# Shaping a minibinder against YgiN

An aspartate near the end of a helix stands out at this site, a negative charge beside a run of hydrophobic side chains. It belongs to our target, the quinol monooxygenase YgiN from Acidobacteriaceae.

Target sequence: MAEVRVIARAVAREDKADELKALLSGLVVPTRAEAGCVYDDLFESNLPGIFVFNELWQSQAHLDAHAASSHFKQIFGKADQILAEPLEVNLLTAVG

Starting binder, 73 residues: SAAEERLERIVRARGSEDYLRLFRLYRENRERMSEEELERIVRKLEDASNATAVLLYFFFRRELRRKRRRRQQ

The predicted pose of the binder on its target:
Amino acid sequence: MAEVRVIARAVAREDKADELKALLSGLVVPTRAEAGCVYDDLFESNLPGIFVFNELWQSQAHLDAHAASSHFKQIFGKADQILAEPLEVNLLTAVG
Amino acid sequence: SAAEERLERIVRARGSEDYLRLFRLYRENRERMSEEELERIVRKLEDASNATAVLLYFFFRRELRRKRRRRQQ
Repeated sequence: MAEVRVIARAVAREDKADELKALLSGLVVPTRAEAGCVYDDLFESNLPGIFVFNELWQSQAHLDAHAASSHFKQIFGKADQILAEPLEVNLLTAVG
Repeated sequence: SAAEERLERIVRARGSEDYLRLFRLYRENRERMSEEELERIVRKLEDASNATAVLLYFFFRRELRRKRRRRQQ
């Protein structure tokens, strides 16, 4: 089974950067505790209101379980309402 | 839109043929899509058990919110 690499970019609506940061920060520790999470790191961009998750999962099945989990759906369900645009998800394959 | 194109590529690569058909059908027919039809799609995806279906769930949830907002204007 192949590892799955994810970069996700979240852009807050105007004046919602602090709220989005708090919501997304609430995902980090629970996500790292999930089966198959190799790493899940949250970064704040130098551009205001932009946040990036850098994740590695042991398999697609582990990523699926994460996305379907109640804690992810509940927290991201709130975060999604304050995004300026839909979450940008990039699935990555290493080239170097 | 660029966001929709990226999501379609994910659905094609990692989703099912049924999800791809649903997404493309919506994109082709969104102006005719009723609020009730969107509600049914959101309910169908609410219990999604894979990452691609969850992404589609949130996409359609946003579309439903936008359609409801337009009705109230």

All structures and binding changes here are computed by a model that judges predicted interfaces, and none is measured.

The binder's first helix lies against a target strand carrying Glu88, Val89 and Leu91. Its fourth helix runs along the target's helices, from Leu63 past Phe76 to that aspartate, Asp80. Each variant makes a replacement in the running best, which begins as the starting binder.

## 1. Arg62 to Ser

Arg62 to Ser is expected to leave binding about as it is. In the fourth helix, arginine hydrogen-bonds to the target's Asp80 backbone and rests against Asp80, Glu85 and Pro86, whereas serine only grazes Asp80. Binder Arg65 picks up the backbone bond, which may compensate. The running best keeps arginine.

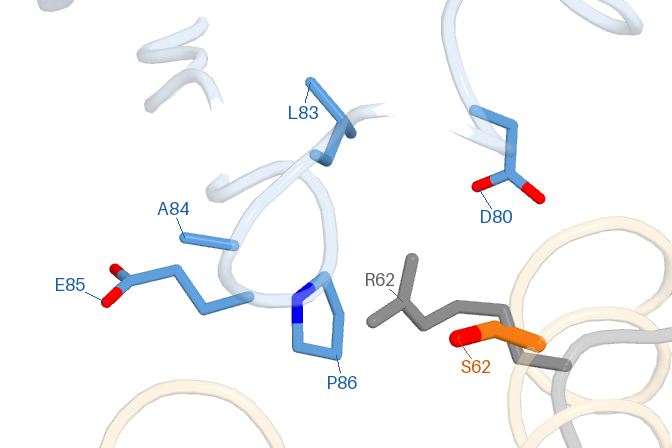
Binder Arg62 to Ser near Asp80, Glu85 and Pro86, with the old side chain gray, the new one orange and target residues blue. These views use one predicted model apiece and draw its polar contacts as dashes; some don't hold up in repeat predictions, and the text doesn't count them.

## 2. Phe58 to Glu

After Phe58 to Glu, the binder shows a large predicted loss in affinity. The ring, midway along the fourth helix, lies against target Phe76, Gly77 and Asp80, and the variant cannot be placed reliably. Glutamate plausibly gives up hydrophobic contact while bringing negative charge toward Asp80.

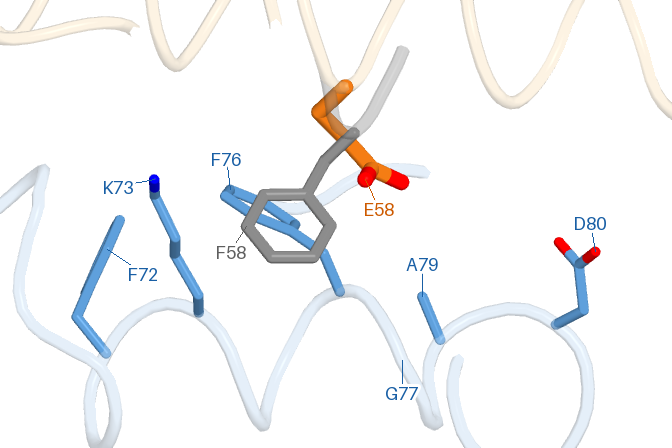
Phe58 to Glu, with target Phe76, Gly77 and Asp80.

## 3. Ser49 to Val

Ser49 to Val probably impairs binding severely, according to the model. This loop serine only brushes target Asp64 and Ala68, so its contacts do not explain why the variant has no dependable placement. A branched side chain may not suit the loop's shape.

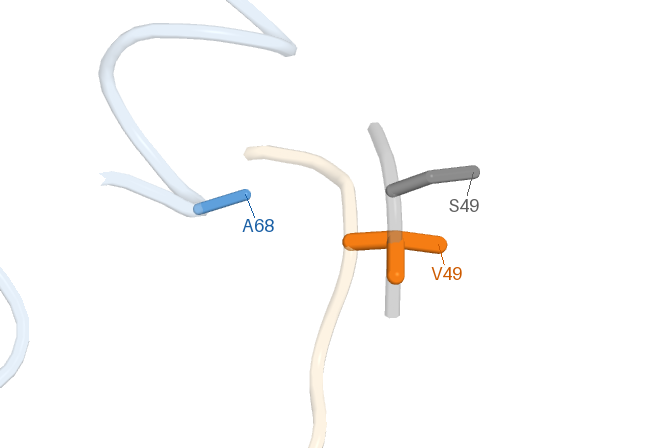
Ser49 to Val, beside target Ala68.

## 4. Val54 to Ile

The Val54 to Ile variant looks like a big step backward in predicted affinity. Valine, in the fourth helix, sits against target Ala67. Isoleucine is just one carbon larger, yet the modelled complex becomes uncertain, suggesting little spare room.

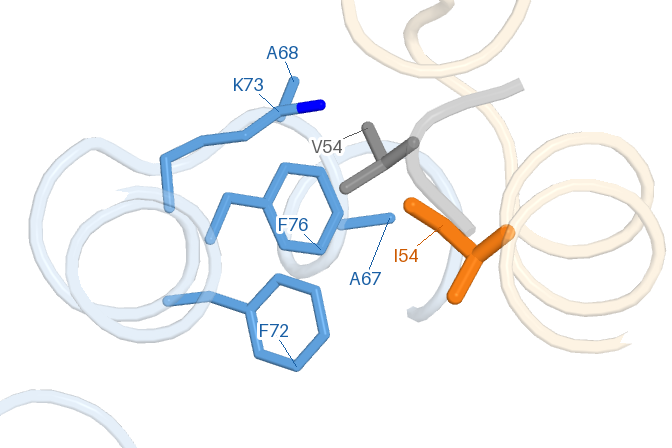
Val54 to Ile, with target Ala67, Phe72 and Phe76.

## 5. Phe58 to Met

Phe58 to Met is classed by the model as strongly affinity-reducing. Methionine remains hydrophobic but, like glutamate, yields no trustworthy arrangement. Together they suggest that the surface around target Phe76 and Gly77 needs the ring's broad, rigid shape.

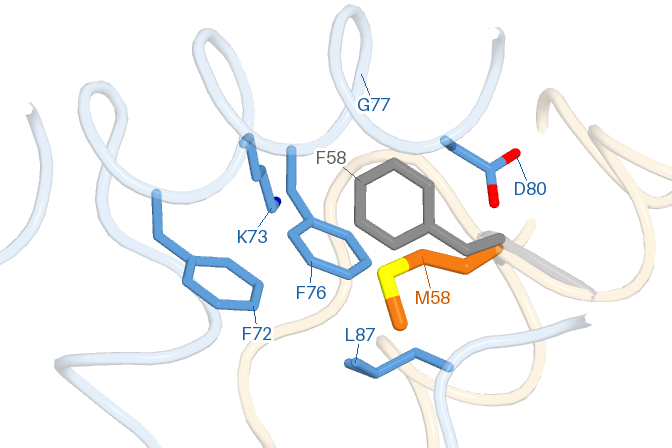
Phe58 to Met, with target Phe76, Gly77 and Asp80.

## 6. Arg65 to His

With Arg65 changed to His, the binder is predicted to bind far less strongly. Arginine, late in the fourth helix, forms a salt bridge with target Asp80 and touches Gln81. Histidine is shorter and mostly uncharged, which may be why the variant finds no convincing position.

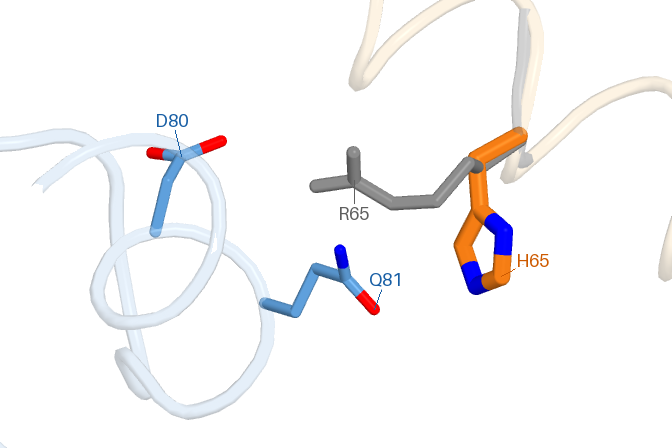
Arg65 to His, laid onto the earlier design's pose, with target Asp80 and Gln81.

## 7. Ile10 to Leu

Ile10 to Leu is expected to improve binding. From the first helix, isoleucine touches target Val89, while leucine reaches Leu91 as well. Moving the branch outward apparently covers more of this hydrophobic strand without adding bulk. This variant becomes the running best.

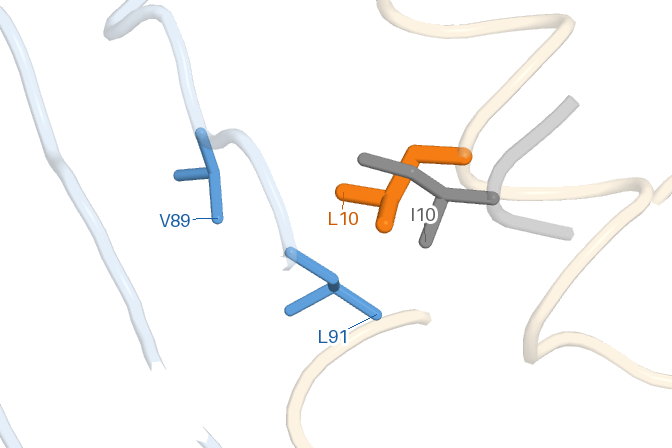
Ile10 to Leu, with target Val89 and Leu91.

## 8. Ala51 to Leu

Ala51 to Leu brings a computed gain in affinity over the running best. At the start of the fourth helix, alanine touches target Leu63 and hydrogen-bonds through its backbone to Asp64. Leucine keeps both and extends to Ala67 and Leu91, probably filling hydrophobic space between helix and strand. Binder Ala3 also meets target Pro86. We carry Leu51 forward.

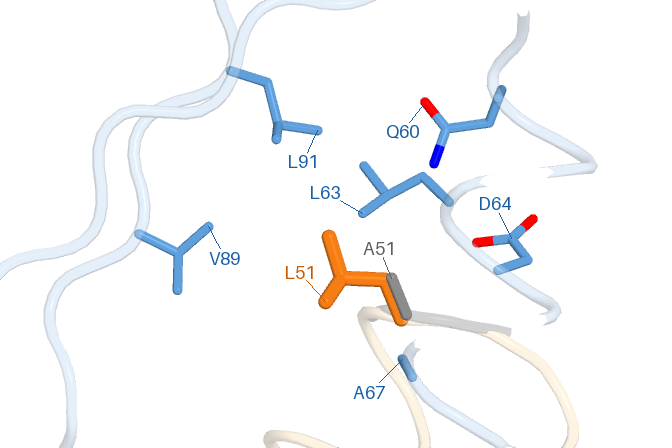
Ala51 to Leu, with target Leu63, Asp64, Ala67 and Leu91.

## 9. Leu55 to Tyr

Leu55 to Tyr probably does great harm to modelled binding. One helical turn further on, leucine contacts target Val89, and tyrosine adds Phe72 and Leu87. However, binder Leu10 loses touch with Val89. The ring may crowd its neighbor or bury its hydroxyl unfavorably, so extra contact need not mean better fit.

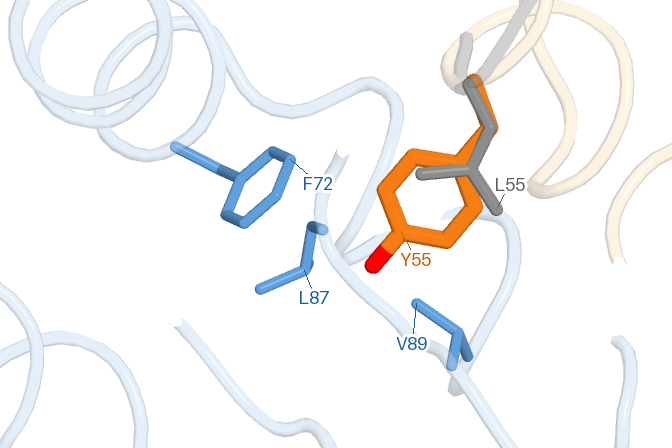
Leu55 to Tyr, with target Phe72, Leu87 and Val89.

## 10. Gln72 to Ala

In the prediction, Gln72 to Ala looks like an improvement. Neither side chain, at the end of the fourth helix, makes lasting contact with the target. Elsewhere, binder Ala3 meets Glu88, Arg6 meets Asn90, and Arg14 pairs with Asp64. Meanwhile, Arg6 loses its Glu88 salt bridge, and Arg14 and Leu51 leave target Leu91.

These shifts give no clear cause, though alanine may help by stabilizing the helix. Ala72 joins Leu10 and Leu51 in the running best.

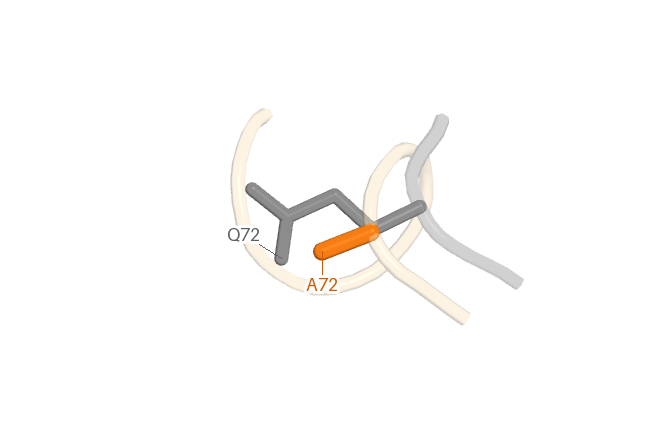
Gln72 to Ala, with no target residue close enough to draw.

## 11. Arg62 to Ser

Arg62 to Ser, made in the current binder, is classed as affinity-reducing by the model. Besides its earlier contacts, arginine now has a salt bridge with target Asp80 and a hydrogen bond to the Leu83 backbone. Serine again only skims Asp80, and this time Arg65 gains nothing. The same replacement seems to cost more once the original residue is doing more.

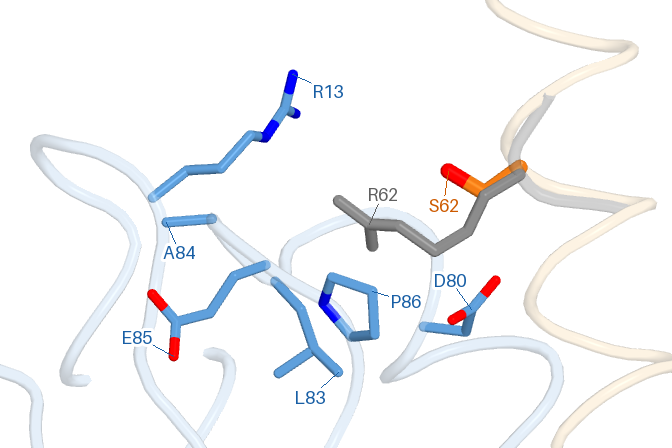
Arg62 to Ser, with target Asp80, Leu83, Glu85 and Pro86.

## 12. Arg62 to Lys

If Arg62 becomes Lys, the binder is expected to bind less strongly. Lysine retains the hydrogen bonds to the target's Asp80 and Leu83 backbone, but loses the salt bridge and the packing against Asp80, Glu85 and Pro86. Arginine's broad, flat tip seems to supply more than charge alone.

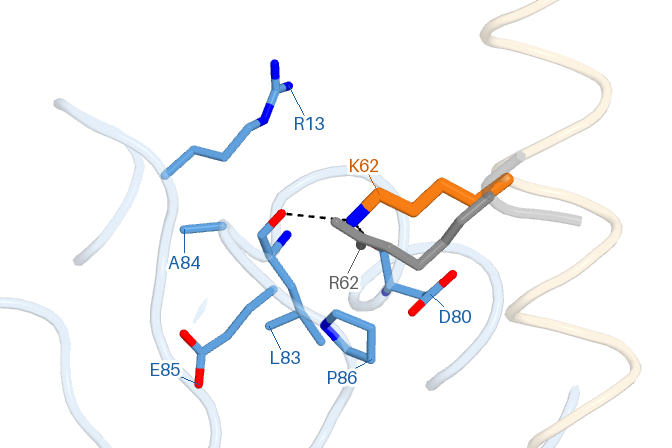
Arg62 to Lys, with target Asp80, Leu83, Glu85 and Pro86.

## 13. Ala3 to Val

Ala3 to Val is expected to weaken binding greatly. Alanine, early in the first helix, nestles against target Pro86 and Glu88, while valine holds no stable contact. Binder Arg6 and Leu10 also lose contacts with the strand, although Val54 and Phe58 gain target Lys73. The added bulk may pry the first helix away.

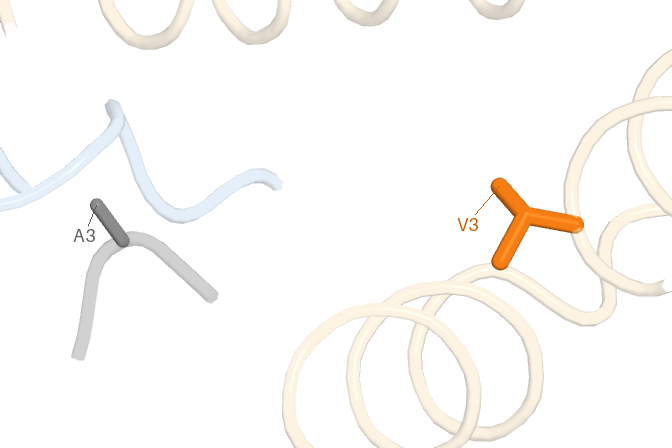
Ala3 to Val, with the old binder laid onto the new pose and no target residue close enough to draw.

## 14. Arg61 to Glu

After Arg61 to Glu, predicted affinity is roughly level with the running best. This fourth-helix arginine touches target Gly77 and hydrogen-bonds to its backbone. Glutamate drops both and puts a like charge near Asp80. New bonds from binder Arg6 to Glu88 and from Arg62 to the Ala84 backbone may offset this. Arg61 stays.

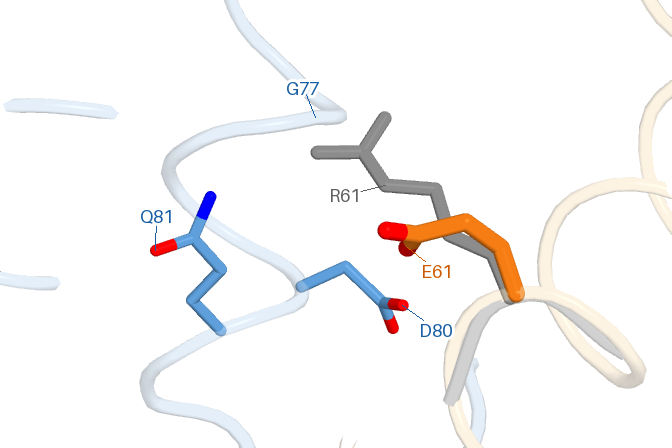
Arg61 to Glu, with target Gly77, Asp80 and Gln81.

## 15. Asn50 to Ile

Asn50 to Ile probably impairs binding, the model indicates. Both side chains rest on target Asp64 from the loop before the fourth helix, but binder Arg14 loses its salt bridge to that aspartate as the first helix trades contacts. A polar neighbor may suit Asp64 better than a hydrophobic one.

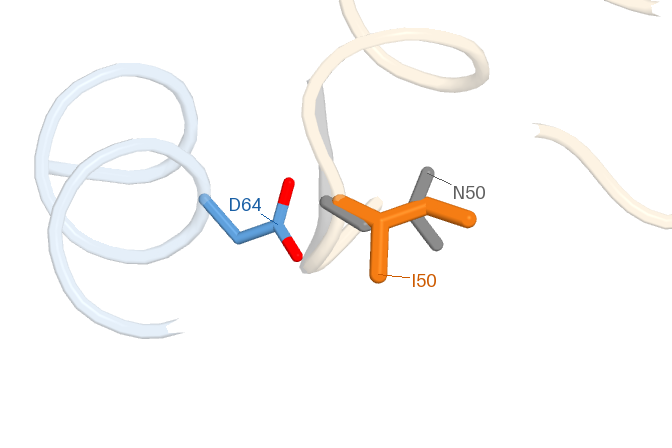
Asn50 to Ile, beside target Asp64.

## 16. Ala3 to Arg

Ala3 to Arg looks like a major setback for computed affinity. Arginine forms a salt bridge with target Glu85 but gives up alanine's contacts with Pro86 and Glu88, and binder Phe59 also leaves Pro86. As with valine, the likely lesson is that this close approach needs a small residue.

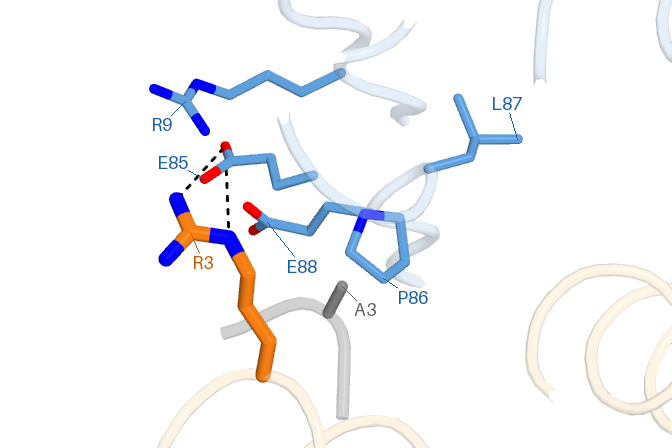
Ala3 to Arg, with target Glu85, Pro86 and Glu88.

## 17. Arg14 to Lys

Arg14 to Lys is predicted to be about affinity-neutral. From the first helix, arginine forms a salt bridge with target Asp64, which lysine scarcely reaches. That bridge appears to contribute little, at least while the positive charge remains. The running best keeps arginine.

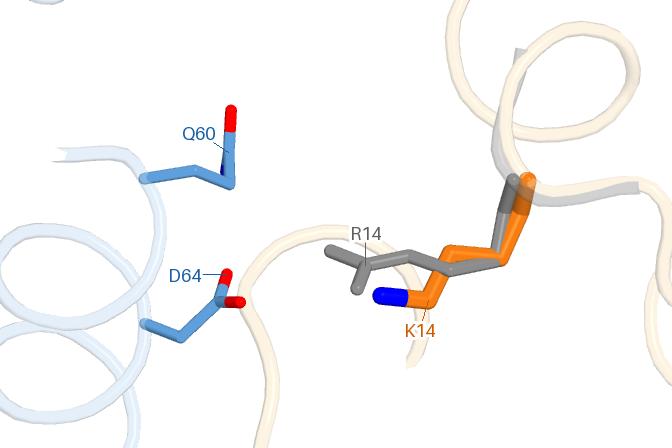
Arg14 to Lys, with target Gln60 and Asp64.

## 18. Phe59 to Val

With Phe59 changed to Val, the binder is modelled to bind less strongly. Both side chains touch target Pro86 from the fourth helix, but with valine, binder Ala3 loses Pro86 and Glu88, and Arg6 trades Asn90 for a salt bridge with Glu88. The ring may cover the proline better and help seat the first helix.

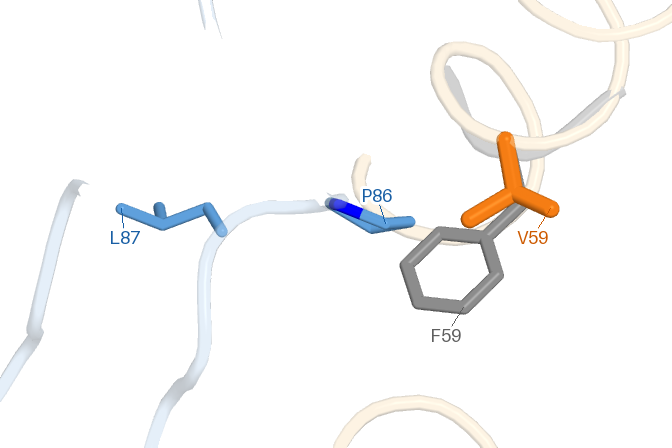
Phe59 to Val, with target Pro86 and Leu87.

## What this target wants

The best design overall combines Ile10 to Leu, Ala51 to Leu and Gln72 to Ala. Its interface is modelled with confidence, and its predicted binding is far better than at the start.

Final binder: SAAEERLERLVRARGSEDYLRLFRLYRENRERMSEEELERIVRKLEDASNLTAVLLYFFFRRELRRKRRRRAQ

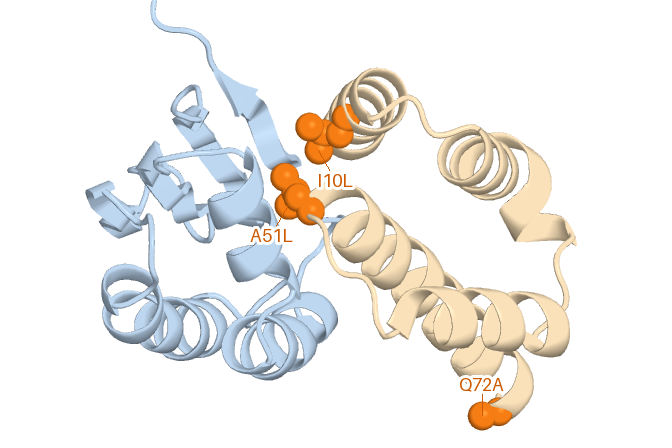
The final complex, with the target pale blue, the binder pale orange and the side chains that differ from the start as orange spheres.

The predictions favor hydrophobic side chains of closely matched size. On the binder, these are Leu10 against target Leu91, Leu51 against Leu63 and Ala67, Val54 against Ala67, and Leu55 against Val89. Aromatic rings are preferred at binder position 58, facing Phe76 and Gly77, and at 59, facing Pro86.

Around target Asp80, they favor arginine at binder positions 62 and 65, whose reach and charge suit both the acidic side chain and the nearby backbone. Positions 14 and 61 seem more forgiving, and alanine is preferred at 72 for uncertain reasons.

They disfavor enlarging binder Ala3, Val54 or Leu55, removing either ring, and putting branched hydrophobic residues in place of loop residues Ser49 and Asn50. New contacts appear most useful when they leave the neighboring packing intact.